An arginine projects from a helix of the target, a DUF5615 domain-containing protein, placing a positive charge beside a patch of leucine, valine and alanine. A 94-residue minibinder is modelled against this site. Every structure and outcome here is computed, and none comes from a binding measurement.

Target: MNIFVDENVPLQIVALLRAEGYQVEYVMRQVEDRIILENAYKQRALLITSDKDFERLVLDERKPTAGILLLRVSRTIPIRDRAKILVDVLKHRKNELQGAFTTLTEAIIDIRRPLP

Starting binder: NLSFGPVDGLSEEEKSDLFEEHLDFLQSLVKDFFKEVKKLKKEGKGEEKIEEAREKVKKAIKKIADKILKQFKNQPEYVRLLYAFVDVLFEMIN

A model of the two together, with the target as the first chain:
Amino acid sequence: MNIFVDENVPLQIVALLRAEGYQVEYVMRQVEDRIILENAYKQRALLITSDKDFERLVLDERKPTAGILLLRVSRTIPIRDRAKILVDVLKHRKNELQGAFTTLTEAIIDIRRPLP
Amino acid sequence: NLSFGPVDGLSEEEKSDLFEEHLDFLQSLVKDFFKEVKKLKKEGKGEEKIEEAREKVKKAIKKIADKILKQFKNQPEYVRLLYAFVDVLFEMIN
Repeated sequence: MNIFVDENVPLQIVALLRAEGYQVEYVMRQVEDRIILENAYKQRALLITSDKDFERLVLDERKPTAGILLLRVSRTIPIRDRAKILVDVLKHRKNELQGAFTTLTEAIIDIRRPLP
Repeated sequence: NLSFGPVDGLSEEEKSDLFEEHLDFLQSLVKDFFKEVKKLKKEGKGEEKIEEAREKVKKAIKKIADKILKQFKNQPEYVRLLYAFVDVLFEMIN
């Protein structure tokens, strides 16, 4: 599984994912979210982000995606625990994340699929 | 100031908080490097000055990372994370 992580996600999460053995590309600050989404799709990568603007691009504008995980786990939760929640989802729900727009909090996982 | 004292008597929450403070500090060094590069470019300085700034921040990161490594030497999961995090920082700088 290839993973893109945009600049809005803490670098500690990038490091934790790489330490767990995931192939993670950290996407440096870019002006256009459309380019990030397009590049992630070209590489069939899951895009992990905390930027809600990707919801509009995928669900409203119907841009193609290999999957987006919107990380909304509370910042009051220590980063190690936030990363553990994320890693558990990547391990156990991997097939459900493909092509979906997923919102992840400490309490729920909300998986939405755009119409073709 | 950063704390480099022993961690063996700390709770997991205390170790985690301290480690996050360390990573935030290392990241601030990288933020300062990019500000310095932007300033050097505005002043018309060439690549030699930019490379000096890069080597300075890499040396500072290595120095602080060595202190963190010694502090967390008996905590292997923190050691793995430190190495992974420093690799991310060097990727950004290079």

Binder helices 1 and 3 cover target L11, Q12 and A15, near that arginine, R18. Each round edits the best design so far, called the parent sequence.

Round 1 makes A84V+F85L in helix 3, where binder A84 touches target A15 and F85 rests against target L11, Q12 and A15. If these edits are introduced, predicted binding stays about the same, so the parent sequence stands. V84 has no steady contact and L85 loses A15, but the binder shifts and its E20 and D24 form salt bridges with target R75. These may offset the lost packing.

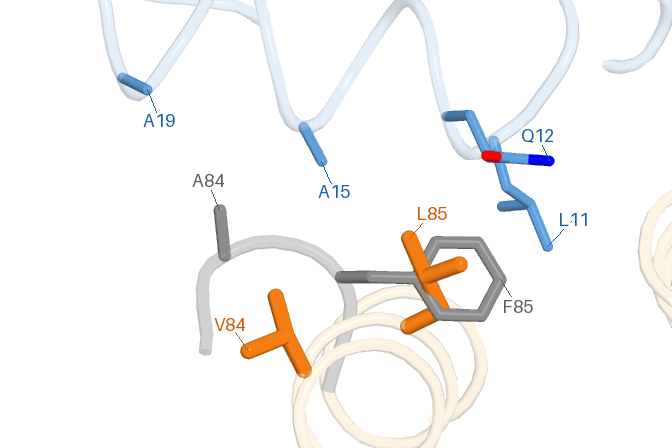
A84V+F85L near target L11, Q12, A15 and A19, with old side chains gray, new ones orange and target residues blue. Here and below, any dashes link polar atoms that lie close in one sampled model; the text follows the consensus of the predictions, so the two can differ.

Round 2 makes F4L+Q27E. Binder F4, in a loop, has no lasting target contact, while Q27 in helix 1 touches target L11. Predicted binding under this pair is improved, and both edits are carried forward. L4 still makes no steady contact, E27 still touches L11, and binder V88 loses L11. The contacts do not explain the gain, and neither edit can be credited alone.

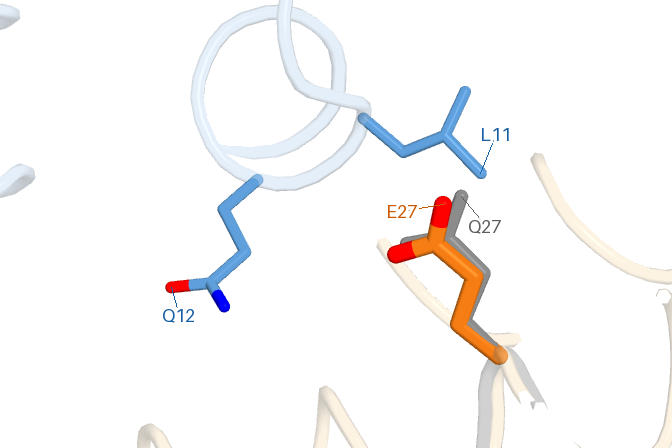
Q27E beside target L11 and Q12.

Round 3 makes V88H, replacing a helix 3 valine that lies against target A15 and R18. This edit is expected to lower affinity greatly and is dropped. The binder can no longer be placed reliably, perhaps because a larger, more polar ring fits poorly in this arrangement of the helices.

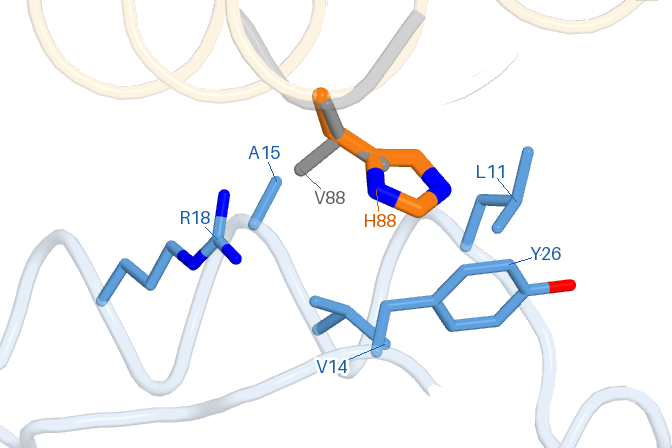
V88H overlaid on the parent pose, near target L11, V14, A15, R18 and Y26.

Round 4 makes E27D+F85L. Binder E27 touches target L11, and F85 covers target L11, Q12 and A15. If both are changed, predicted binding weakens sharply, and the parent sequence stays. No dependable complex emerges. Both side chains shrink beside L11, which may loosen the packing.

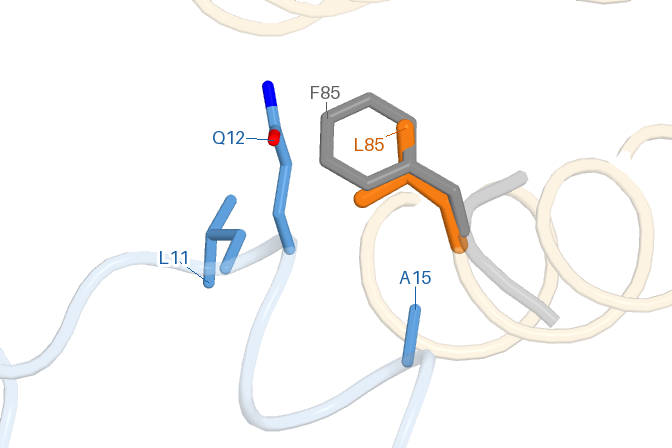
The F85L edit of this pair, with target L11, Q12 and A15.

Round 5 makes F85L alone, removing the same ring from target L11, Q12 and A15. Predicted binding is severely impaired, and the edit is discarded. Binder L85 keeps L11 and A15 but loses Q12. Leucine probably fills this space less well, a cost that the shifted pose with A84V may have masked in round 1.

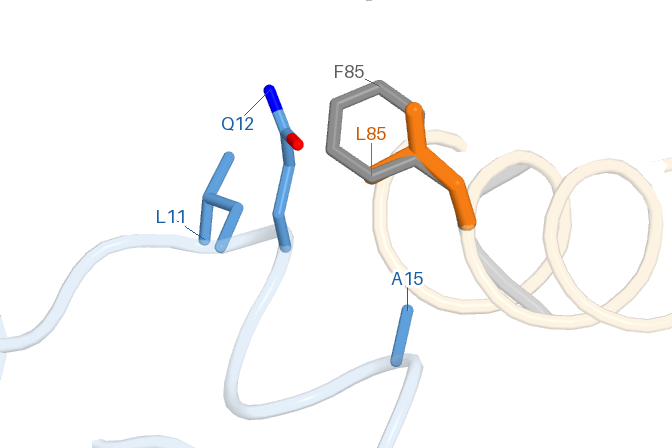
F85L alone, with target L11, Q12 and A15.

Round 6 makes V88I+E91D in helix 3. Binder V88 touches target A15 and R18, and E91 forms a salt bridge with that arginine. The pair is expected to lower affinity and is not kept. I88 adds target V14 and D91 retains the bridge, so the contacts offer no clear cause, although the shorter acid may reach less comfortably.

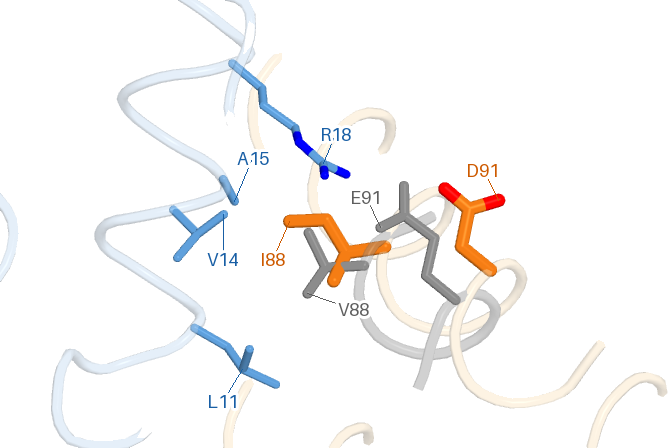
V88I+E91D beside target L11, V14, A15 and R18.

Round 7 makes L81I+E91N. In helix 3, binder L81 sits against target A15 and L16, while E91 pairs with target R18. If these edits are made, modelled binding weakens, leaving the parent sequence unchanged. I81 loses A15, and neutral N91 only grazes R18. Poorer packing, the missing charge or both could be responsible.

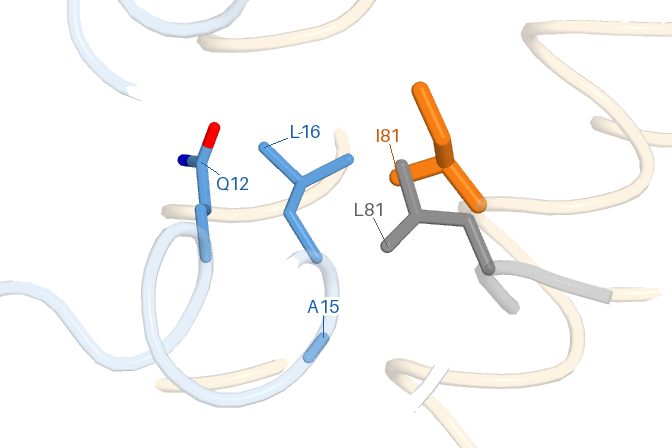
L81I beside target Q12, A15 and L16.

Round 8 makes E91V, changing only the binder's salt bridge partner for target R18. Computed binding under E91V is greatly impaired, and the edit is set aside. The bound position becomes uncertain. Valine can neither balance arginine's charge nor hydrogen-bond to it through its side chain, which likely explains the loss.

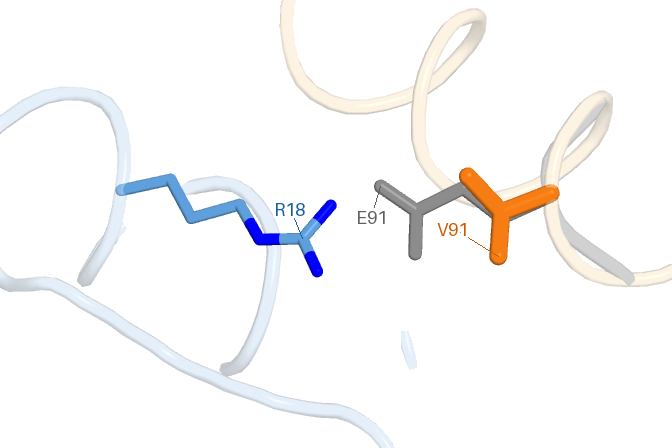
E91V overlaid on the parent pose, beside target R18.

Round 9 makes D24E+V88H. Binder D24 in helix 1 just brushes target Q12, and V88 touches target A15 and R18. The pair is expected to raise affinity and enters the parent sequence. The pose shifts, with E24 against target L11 and H88 against target V14 and R18. Binder S16 trades target R80 for hydrogen bonds to Q12, binder E12 gains a salt bridge to target R80, and binder A84 leaves A15. Since V88H alone fares poorly, the longer acid at 24 seems to favor a pose that accommodates histidine; D24E alone is untested.

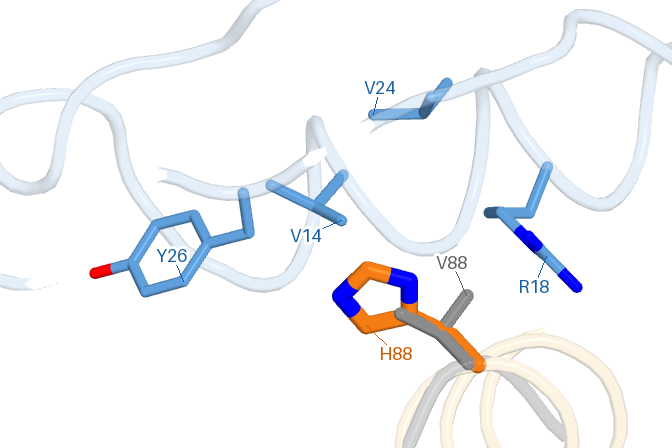
V88H near target V14, R18, V24 and Y26, with the old binder overlaid on the new pose.

Round 10 makes L23F+E77D. Binder L23 in helix 1 contacts target L11 and Q12, and E77 in helix 3 lies against target R80. If both are introduced, predicted binding falls steeply, and neither is retained. No reliable pose results. The ring may crowd the interface, or the shorter acid may fall short of the arginine.

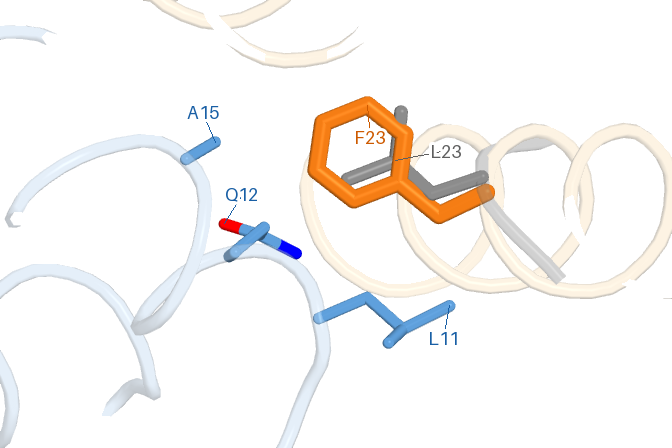
L23F overlaid on the parent pose, near target L11, Q12 and A15.

Round 11 makes E12P+F19I in helix 1, where binder E12 pairs with target R80 and F19 touches target Q12. Predicted binding under these edits is badly impaired, so the parent sequence stands. The complex is poorly defined. Proline removes a charge and may disturb the helix, while isoleucine lacks the ring's broad face; either could matter.

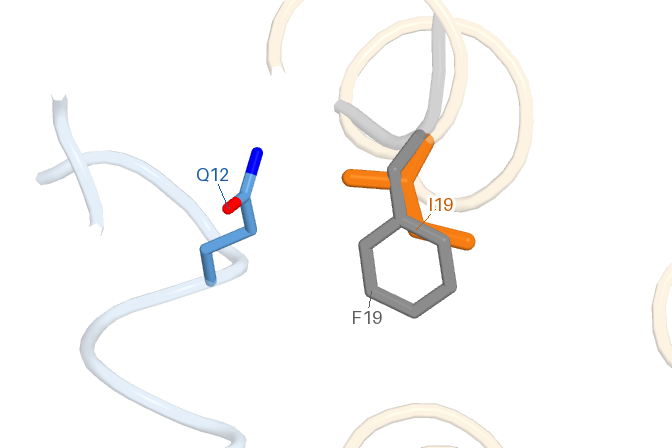
F19I overlaid on the parent pose, beside target Q12.

Round 12 makes F19Y+V30L. Binder F19 leans on target Q12, while V30, also in helix 1, has no persistent target contact. The pair is expected to lower affinity substantially and is dropped. With no trustworthy pose, the cause remains open between the added hydroxyl and extra bulk within the binder.

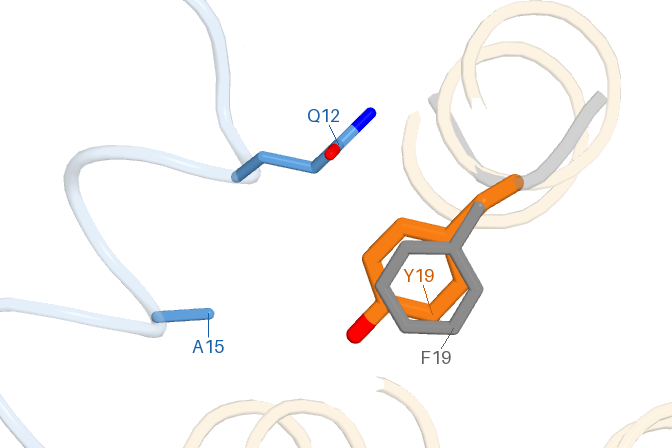
F19Y overlaid on the parent pose, near target Q12 and A15.

Round 13 makes E24Q+F85P. Both binder residues touch target L11, and F85 also meets target A15. If the pair is introduced, modelled binding weakens greatly, and the parent sequence stays. The binder finds no convincing position. Proline plausibly disrupts helix 3 as well as removing the ring, though E24Q may contribute.

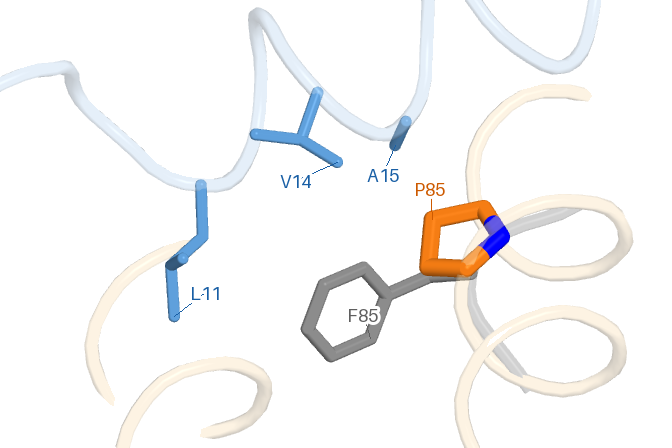
F85P overlaid on the parent pose, near target L11, V14 and A15.

Round 14 makes R80E in helix 3. The binder's own R80 touches target A19, hydrogen-bonds to its backbone and forms a salt bridge with target E20. Predicted binding under R80E is severely impaired, and the edit is discarded. Placement becomes unreliable, probably because charge reversal sets one acid against another.

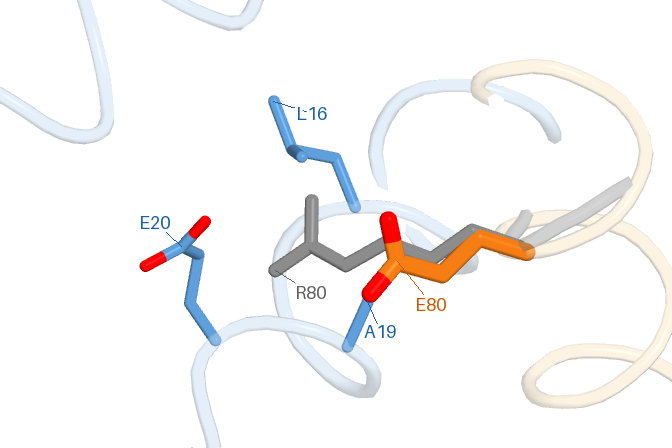
Binder R80E overlaid on the parent pose, near target L16, A19 and E20.

Round 15 makes E24P, replacing a binder glutamate that rests on target L11. The edit is expected to lower affinity sharply and is not kept. No well-defined complex remains. Proline lacks the backbone NH that a helix needs, so it likely distorts helix 1.

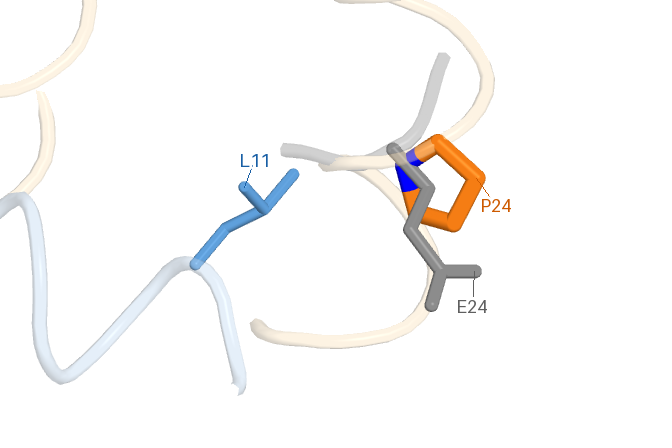
E24P overlaid on the parent pose, beside target L11.

Round 16 makes E27M. Binder E27 now touches target L11 and Y26 and hydrogen-bonds to the tyrosine. If methionine is introduced, predicted binding improves, and the edit is kept. M27 retains both packing contacts without the hydrogen bond. Binder F85 gains target V14, and binder S16 hydrogen-bonds to the backbone of target R80. A flexible nonpolar chain probably suits this leucine and tyrosine surface better than a charge does.

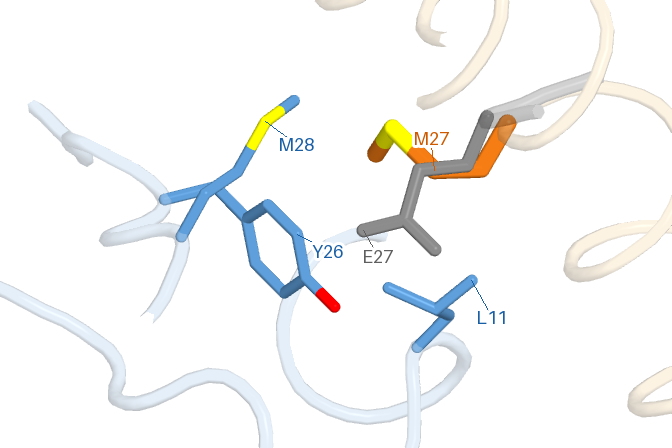
E27M beside target L11, Y26 and M28.

The best design overall carries F4L+D24E+Q27M+V88H relative to the start. It is predicted to bind far better, with a confidently modelled interface.

Final binder: NLSLGPVDGLSEEEKSDLFEEHLEFLMSLVKDFFKEVKKLKKEGKGEEKIEEAREKVKKAIKKIADKILKQFKNQPEYVRLLYAFVDHLFEMIN

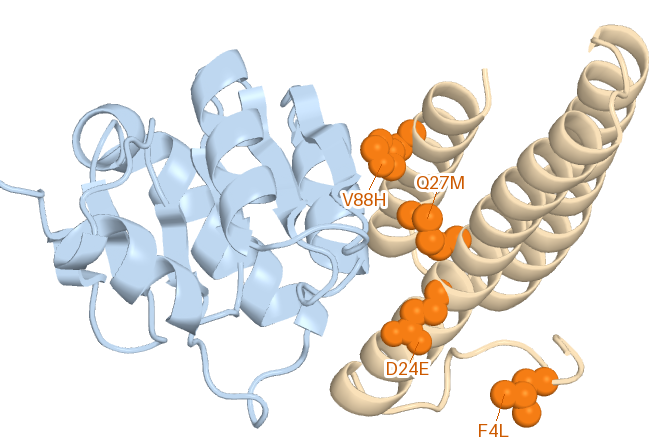
The whole final complex, target pale blue and binder pale orange, with side chains that differ from the start as orange spheres.

The predictions favor a nonpolar center over target L11, V14, A15, L16 and Y26, supplied by an aromatic ring at binder 85, leucines at 23 and 81, and methionine at 27. They favor histidine at binder 88 only alongside glutamate at 24. Binder S16, F19 and E20 surround target Q12 in the model, though none is tested alone. Around this center, they favor complementary charges: binder E91 for target R18, binder R80 for target E20, and binder E12 and E77 for target R80. They disfavor proline in the contacting helices, a smaller side chain at binder 85, loss of the acid at 91 and charge reversal at 80.